Biochemist: A lone tyrosine stands out among the arginines and glycines of this helical site. The target is a bacterial four helix bundle protein: MSGFKRFEDIQAWQLGRELTRRVYEVTREGAFSRDFGLRDQIQRAAVSITSNIAEGFERRSPAEFARFLLIARGSSGEVRSQLYAALDLGYIDRETFDELSRLASRISGATGALAHHNRNRTGRVSEDESDLYLVPGTPYPTTE

The starting design is a 67-residue minibinder: STKDKKNYLAVLKETKQDFKGIYEYYSSSEDLSEEEKEQAEKAYEEKKAYYSKAIKVVEKQIEEAEQ

In silico complex, binder last:
Amino acid sequence: MSGFKRFEDIQAWQLGRELTRRVYEVTREGAFSRDFGLRDQIQRAAVSITSNIAEGFERRSPAEFARFLLIARGSSGEVRSQLYAALDLGYIDRETFDELSRLASRISGATGALAHHNRNRTGRVSEDESDLYLVPGTPYPTTE
Amino acid sequence: STKDKKNYLAVLKETKQDFKGIYEYYSSSEDLSEEEKEQAEKAYEEKKAYYSKAIKVVEKQIEEAEQ
Repeated sequence: MSGFKRFEDIQAWQLGRELTRRVYEVTREGAFSRDFGLRDQIQRAAVSITSNIAEGFERRSPAEFARFLLIARGSSGEVRSQLYAALDLGYIDRETFDELSRLASRISGATGALAHHNRNRTGRVSEDESDLYLVPGTPYPTTE
Repeated sequence: STKDKKNYLAVLKETKQDFKGIYEYYSSSEDLSEEEKEQAEKAYEEKKAYYSKAIKVVEKQIEEAEQ
């Protein structure tokens, strides 16, 4: 089986899309929507996850994909950090914080594993290798 | 709570380490231009400064809570 043909089929990208939707949902209401600084920072960090996964995938190079995946992982860590600020400021309740933190943690694990996988394939990669962008078929662990 | 602050500290340190790893991967790459490596260094220095400051703040908060 060759790797994924489209970035939309990558679970890490799908999780990033869901996180982005949830971040926009919580940042458009109440006091959070009026904190332009934190709102804009967390929104940009969430969008950066999917943008970097997609761009890295389209480069069609394991070395480049690995680099973009690590950037996406860093962005998921930024979301996790900013959720603590949102919780401390009372912009989100504990249940929302826990849900979004678990989602961001899953993204961190998925992007890290994919980056490691592709980094290990950055040696002499021939153009004939059909498994260049292979992604593990097993779901990443959840912390539910 | 103190548990939340310790978890936050762990996340901040992990995030800082991730950005350091990105920079190290870029700086060791043979297929990137010197300009690309310079941009990666500038980006990392910005993240390093931000997270180093945040880490110090949270460490102080934990220390004060445990006195």

Structural biologist: Every structure and binding effect here is a computer prediction, with nothing measured. Each variant is compared with the baseline, the best design so far.

Biochemist: Take p.Asp4Val + p.Val11Ile, in the binder's first helix. Asp4 forms a salt bridge with target Arg94, and Val11 rests against target Arg80 and Ser81.

Structural biologist: The pair scores far below the baseline, with no reliable binding arrangement. Valine gives up the charge and isoleucine may crowd its neighbours, but their effects can't be separated.

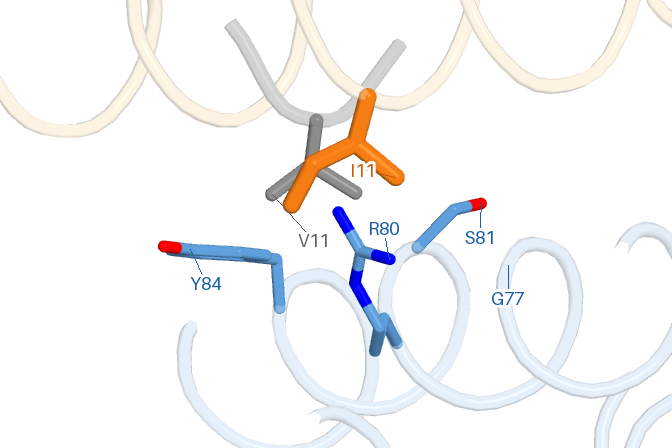
The p.Val11Ile swap near target Arg80 and Ser81, with the old side chain gray, the new one orange and target residues blue. Throughout, dashed lines are the polar contacts of just the one model drawn; only those that persist from model to model count as bonds in the text.

Biochemist: What about p.Leu12Phe + p.Tyr25Thr? Leu12 grazes target Ser81, while Tyr25, further along that helix, lies against target Ala66, Arg67, Leu70 and Arg119.

Structural biologist: It comes out far behind in the prediction, and its placement is uncertain. Phenylalanine adds bulk and threonine suits helices poorly, so either could be responsible.

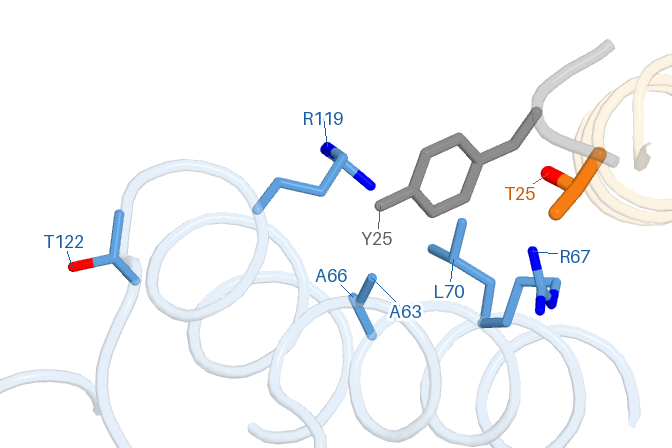
The p.Tyr25Thr swap with target Ala66, Arg67, Leu70 and Arg119.

Biochemist: And p.Leu12Phe + p.Asp18Tyr + p.Phe19Leu? Besides Leu12's light contact, Asp18 pairs with target Arg73, and Phe19 covers target Gly74 and Glu78.

Structural biologist: That is predicted to be severely damaging, and no dependable complex emerges. Losing both a charge pair and a flat ring could explain it, though Phe12 is again a suspect.

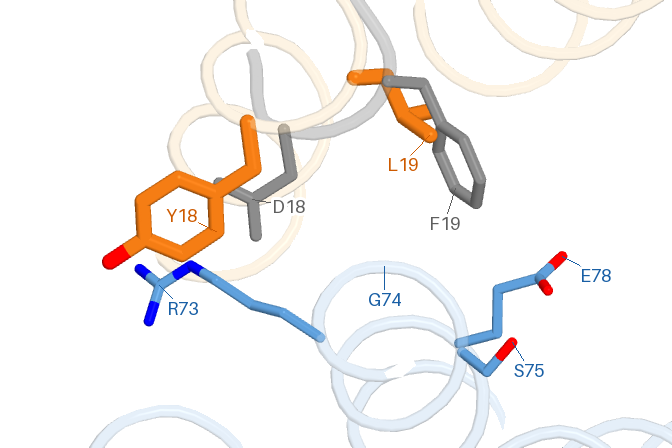
The p.Asp18Tyr and p.Phe19Leu swaps overlaid on the baseline complex, near target Arg73, Gly74 and Glu78.

Biochemist: In p.Asp31Trp + p.Tyr51Arg, loop residue Asp31 starts out paired with target Arg67. Tyr51, in the second helix, contacts target Glu78 and hydrogen-bonds to it.

Structural biologist: The variant underperforms badly in silico, without settling convincingly on the target. Arginine might complement Glu78, but any such benefit is invisible in this combination.

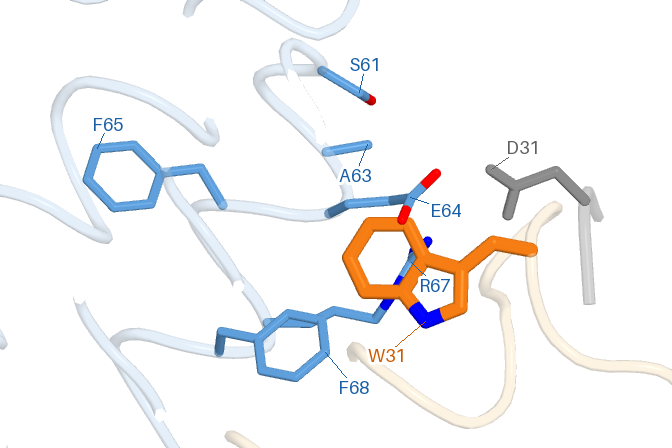
The p.Asp31Trp swap overlaid on the baseline complex, near target Glu64 and Arg67.

Biochemist: How does p.Tyr26Ile fare? That first-helix ring leans on target Arg67 and Ile71.

Structural biologist: It is predicted to be tolerated, about level with the baseline, and isn't kept. Isoleucine only brushes Arg67, and binder Asp31 loses its salt bridge there. Apparently neither the ring nor that bridge is essential.

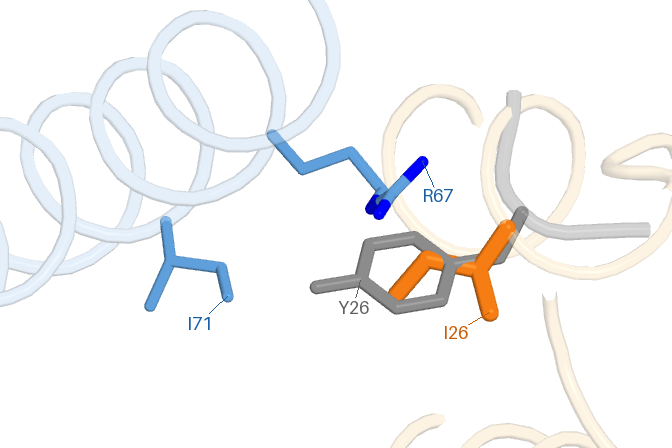
The p.Tyr26Ile swap beside target Arg67 and Ile71.

Biochemist: Now p.Thr15Asn. Thr15, midway along the first helix, sits against target Gly77 and hydrogen-bonds to its backbone.

Structural biologist: This swap alone is expected to reduce affinity sharply, and the binder's position becomes unclear. Glycine leaves the target backbone exposed. Threonine's short reach probably fits there in a way asparagine's longer amide can't.

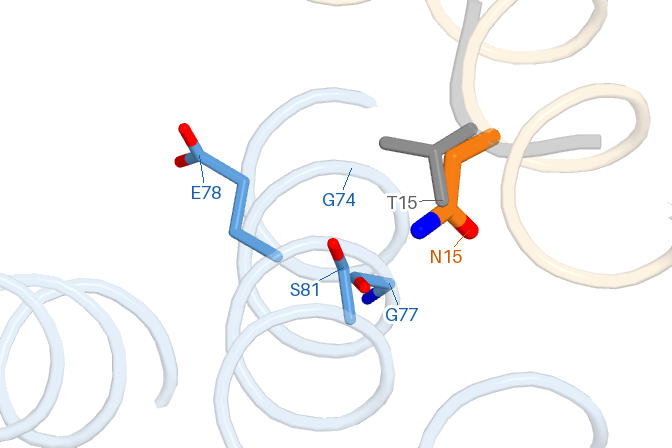
The p.Thr15Asn swap overlaid on the baseline complex, near target Gly74, Gly77 and Glu78.

Biochemist: What of p.Tyr26Phe + p.Lys47Glu? Tyr26 meets target Arg67 and Ile71, and Lys47 reaches from the second helix to pair with target Glu78.

Structural biologist: It scores far below, with no trustworthy structure of the complex. Since position 26 accepts isoleucine, I suspect the charge reversal, which would put acid against acid, but it isn't isolated.

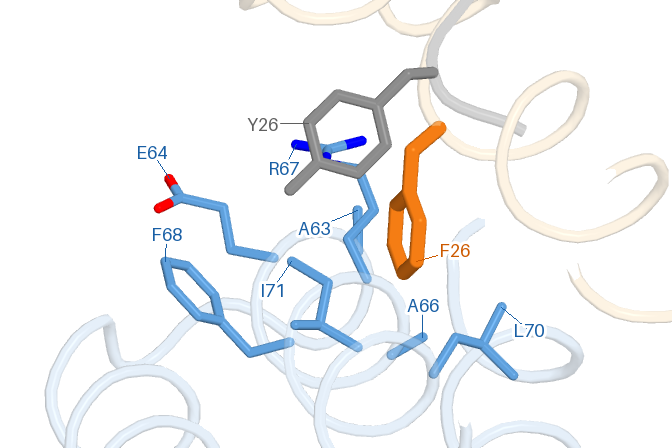
The p.Tyr26Phe swap overlaid on the baseline complex, near target Arg67 and Ile71.

Biochemist: Then p.Tyr26Phe + p.Leu32Trp? Like Tyr26, the loop's Leu32 touches target Arg67.

Structural biologist: The prediction puts it behind, and the docking is doubtful. Tryptophan may be too large for that spot, although Phe26 could contribute.

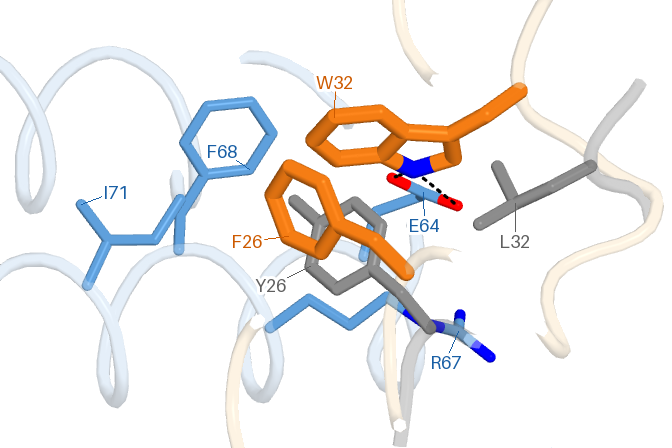
The p.Tyr26Phe and p.Leu32Trp swaps near target Glu64, Arg67 and Ile71.

Biochemist: What happens with p.Asp4Pro, at the salt bridge to target Arg94?

Structural biologist: It is predicted to be very damaging, leaving no credible bound arrangement. Beyond removing the charge, proline restricts the backbone and might disturb the start of the helix.

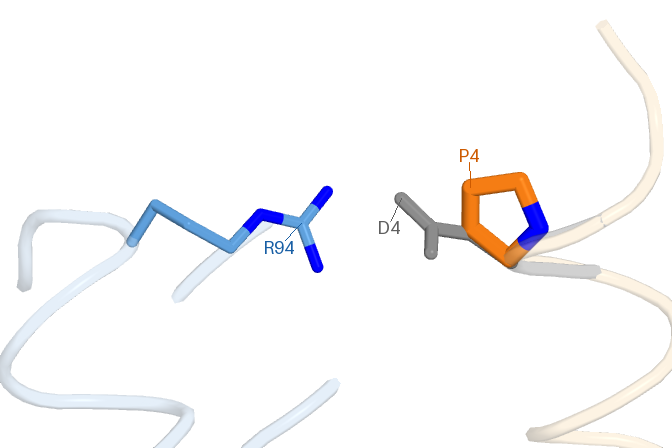
The p.Asp4Pro swap overlaid on the baseline complex, near target Arg94.

Biochemist: Consider p.Val11Ala + p.Ser29Asp. Val11 contacts target Arg80 and Ser81, and Ser29, in the loop, hydrogen-bonds to target Arg67.

Structural biologist: Together they underperform in silico, and the binding mode is unresolved. An acid near arginine seems reasonable, so alanine may be leaving a gap, though neither swap appears alone.

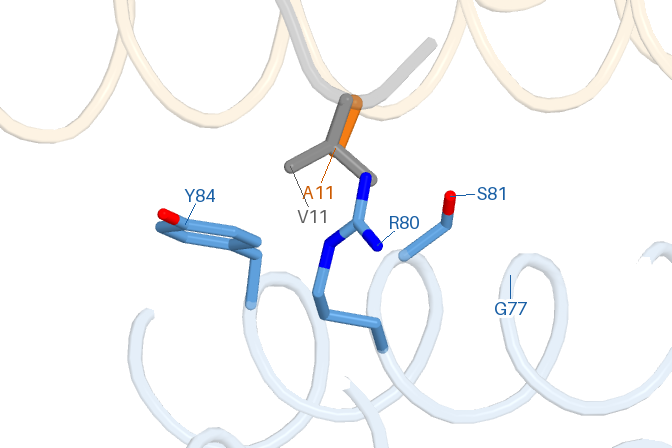
The p.Val11Ala swap near target Gly77, Arg80 and Ser81.

Biochemist: And p.Asp4Leu + p.Asn7Arg? Asp4 pairs with target Arg94, and Asn7, a turn later, lies against target Tyr84.

Structural biologist: This scores about the same, so the baseline stays. Both new side chains contact Tyr84, though Arg7 brings positive charge near Arg94. The salt bridge seems replaceable, which suggests that its loss alone doesn't explain the valine and proline variants.

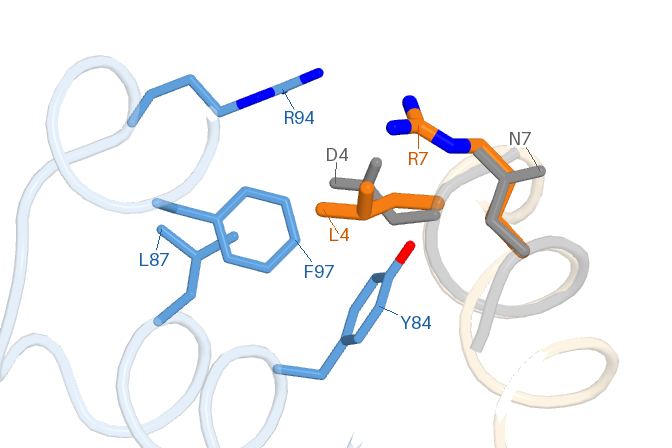
The p.Asp4Leu and p.Asn7Arg swaps with target Tyr84 and Arg94.

Biochemist: What about p.Gly21Asn + p.Glu30Asp, in the first helix and the loop? Neither old residue has a consistent target contact.

Structural biologist: The pair comes out far ahead in the prediction and becomes the baseline. Neither new residue holds a steady contact either, so the interface doesn't explain it. Replacing a flexible glycine might stabilize the helix, or aspartate might favor the loop's shape.

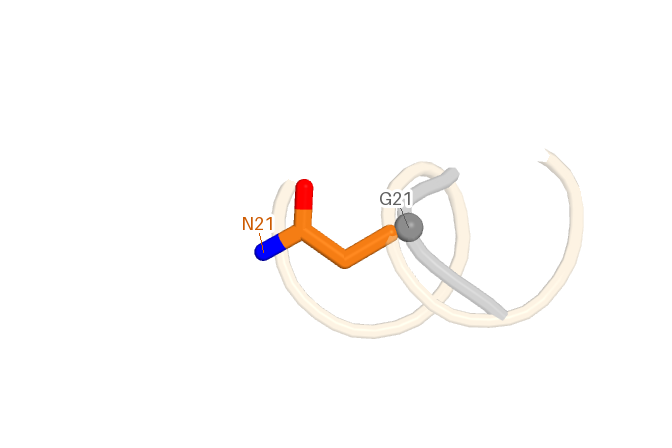
The p.Gly21Asn swap, with no target residue close enough to draw.

Biochemist: On that background, p.Tyr25Ala? The ring spans target Ala66, Arg67, Leu70 and Arg119.

Structural biologist: It is expected to enhance affinity and is carried forward. Alanine retains only the Arg67 contact. Perhaps a small, helix-favoring residue lets the binder seat more comfortably, outweighing the surface lost.

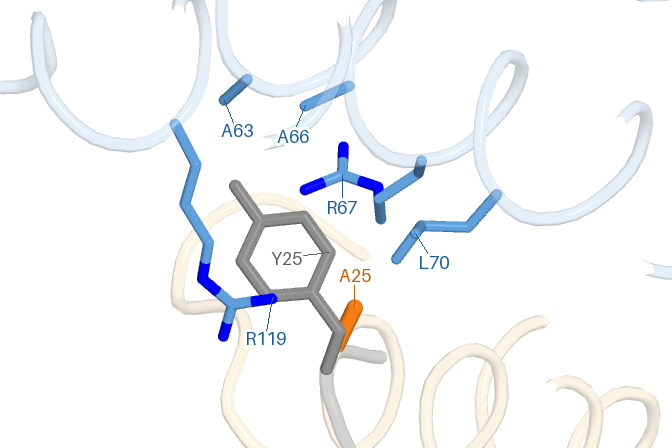
The p.Tyr25Ala swap near target Ala66, Arg67, Leu70 and Arg119.

Biochemist: How about p.Tyr8Glu + p.Phe19His? In the first helix, Tyr8 rests on target Ser81 and Tyr84, and Phe19 on target Gly74 and Glu78.

Structural biologist: That scores below the baseline, and the binder shifts. Glu8 still touches Tyr84 but approaches target Asp88, a like charge. His19 hydrogen-bonds to target Glu78 and Tyr140. Binder Lys5 gains a salt bridge to Asp88, while binder Tyr51 loses its hydrogen bond to Glu78. The polar gains probably don't repay the repulsion and lost packing.

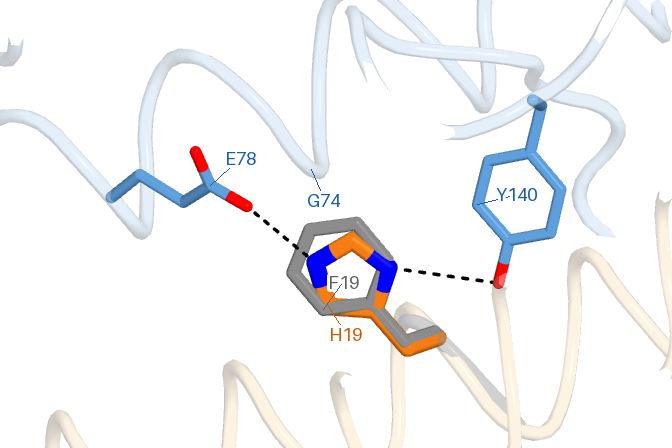
The p.Phe19His swap with target Gly74, Glu78 and Tyr140, the old binder overlaid on the new pose.

Biochemist: Take p.Asn7Asp + p.Tyr8Trp + p.Ser29Ala. In this baseline, Asn7 only skims target Tyr84 and Ser29 skims target Arg67, while Tyr8 contacts target Ser81 and Tyr84.

Structural biologist: It outperforms the baseline in silico and replaces it. Trp8 covers target Ser81, Tyr84 and Ala85, hydrogen-bonding to Ser81, backbone included. Asp7 settles against Tyr84, Ala29 stays marginal, and binder Lys5 pairs with target Asp88. Tryptophan's broad ring and hydrogen-bond donor look well suited, but the credit belongs to the set.

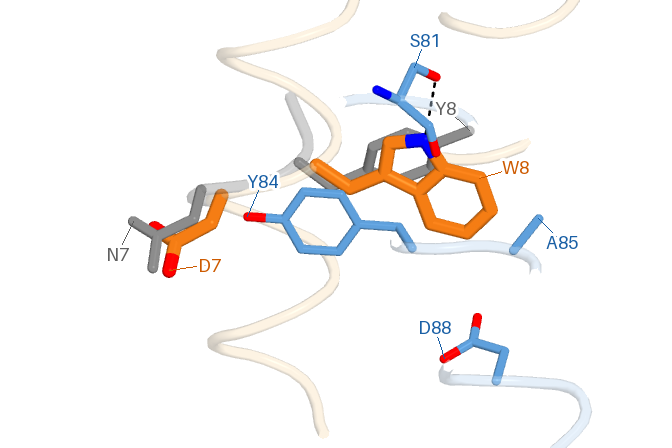
The p.Tyr8Trp and p.Asn7Asp swaps with target Ser81, Tyr84, Ala85 and Asp88.

Biochemist: And p.Glu14Asp + p.Ala25Ile? Glu14, in the first helix, bridges target Arg73 and Arg80, and Ala25 touches target Arg67.

Structural biologist: This is expected to reduce affinity. Asp14 has no lasting contact, presumably being too short, and Ile25 still meets just Arg67. Binder Asp18 loses its packing against Arg73, though binder Tyr50 gains a hydrogen bond to target Gln41. Either swap may contribute.

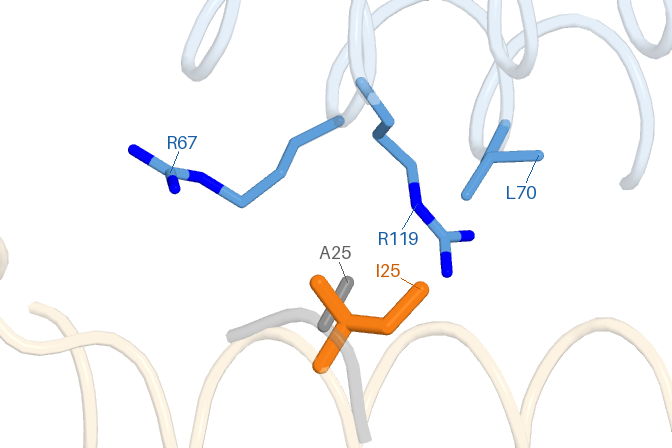
The p.Ala25Ile swap near target Arg67, Leu70 and Arg119.

Biochemist: What of p.Trp8Tyr + p.Phe19His + p.Tyr26Leu? Trp8 bonds to target Ser81 and covers Tyr84 and Ala85, Phe19 lies over target Gly74 and Glu78, and Tyr26 meets target Arg67 and Ile71.

Structural biologist: It comes out behind in the prediction. Tyr8 lacks the Ser81 hydrogen bonds and the Ala85 contact, His19 bonds to Glu78 but leaves Gly74, and Leu26 keeps only Arg67. Binder Ala29 moves against Arg67, but binder Lys5, Asp7 and Leu32 lose contacts. Thinner packing overall is a plausible cause.

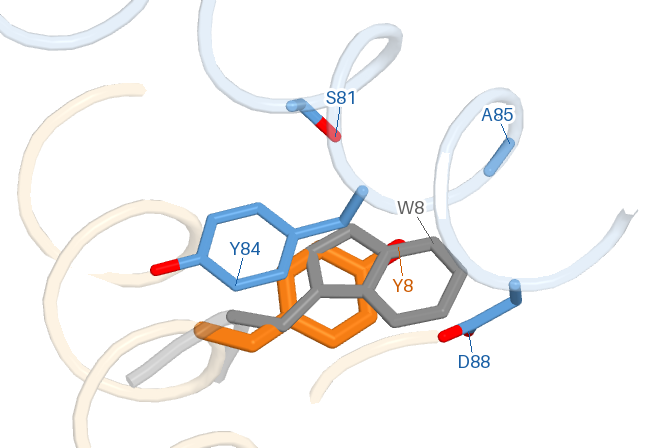
The p.Trp8Tyr swap with target Ser81, Tyr84, Ala85 and Asp88.

Biochemist: Then p.Trp8Val + p.Thr15Lys + p.Ala29Trp? Trp8 holds that same patch around target Ser81, Thr15 bonds to target Gly77 and now touches Glu78, and Ala29 grazes target Arg67.

Structural biologist: The combination is predicted to be highly damaging, with no convincing placement. Lysine probably can't fit where threonine sits, echoing asparagine, but the other swaps also change size drastically.

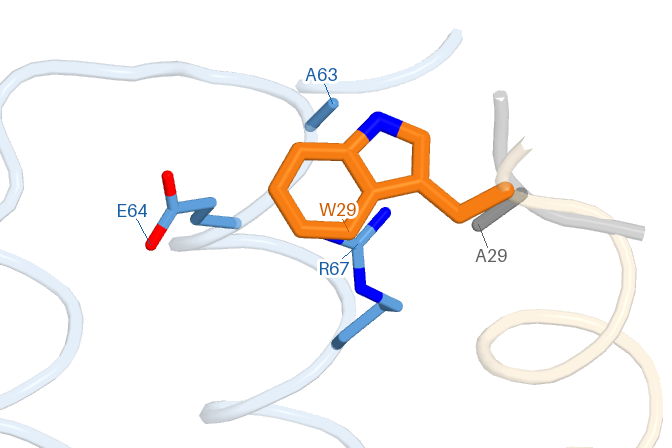
The p.Ala29Trp swap overlaid on the baseline complex, near target Ala63, Glu64 and Arg67.

Biochemist: And p.Asn21Thr? Asn21 by now lightly touches target Leu70.

Structural biologist: It scores level with the baseline and isn't adopted. Threonine sits more closely against Leu70 without a clear gain, suggesting that this position doesn't specifically need asparagine.

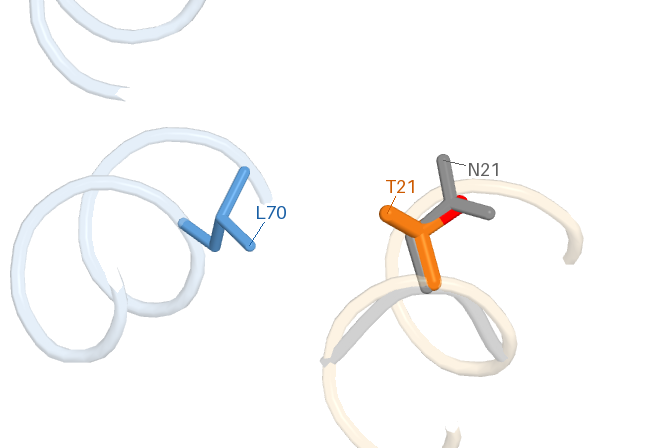
The p.Asn21Thr swap beside target Leu70.

Biochemist: Which design is best overall?

Structural biologist: The one carrying p.Asn7Asp + p.Tyr8Trp + p.Gly21Asn + p.Tyr25Ala + p.Ser29Ala + p.Glu30Asp. It scores far above the start, with a confidently predicted interface: STKDKKDWLAVLKETKQDFKNIYEAYSSADDLSEEEKEQAEKAYEEKKAYYSKAIKVVEKQIEEAEQ

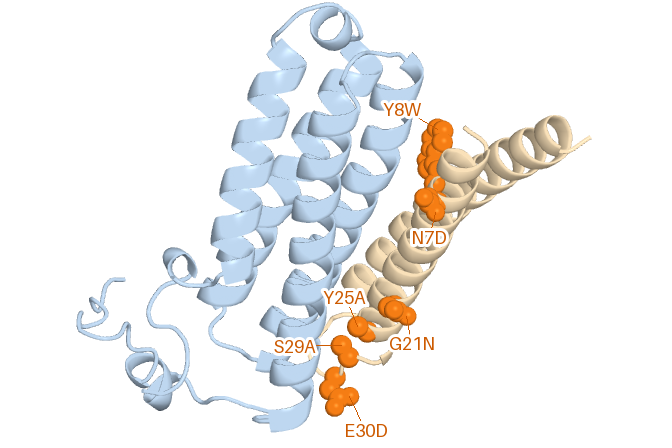
The final complex, with the target pale blue, the binder pale orange and side chains that differ from the start as orange spheres.

Biochemist: So what does this target want from a binder?

Structural biologist: The predictions favor a long helix with aromatic rings over small target residues: Trp8 at Ser81 and Ala85, beside Tyr84, and Phe19 at Gly74. Between them, Val11 meets target Arg80 and Ser81, and compact Thr15 bonds to the Gly77 backbone. Further along, hydrophobic Ile22 covers target Leu70 and Ile71.

They also favor matched charges, with binder Glu14 reaching target Arg73 and Arg80, Asp18 pairing with Arg73, and Lys47 and Tyr51 holding target Glu78. Binder position 25 does better with alanine than tyrosine, and Asn21 with Asp30 helps as a pair. Positions 4 and 26 have some latitude.

The clearest things to avoid are proline at 4 and longer side chains at 15. On evidence from combined swaps, the predictions also disfavor shortening Glu14, replacing Phe19, putting phenylalanine at 12, and placing acids near target Glu78 or Asp88.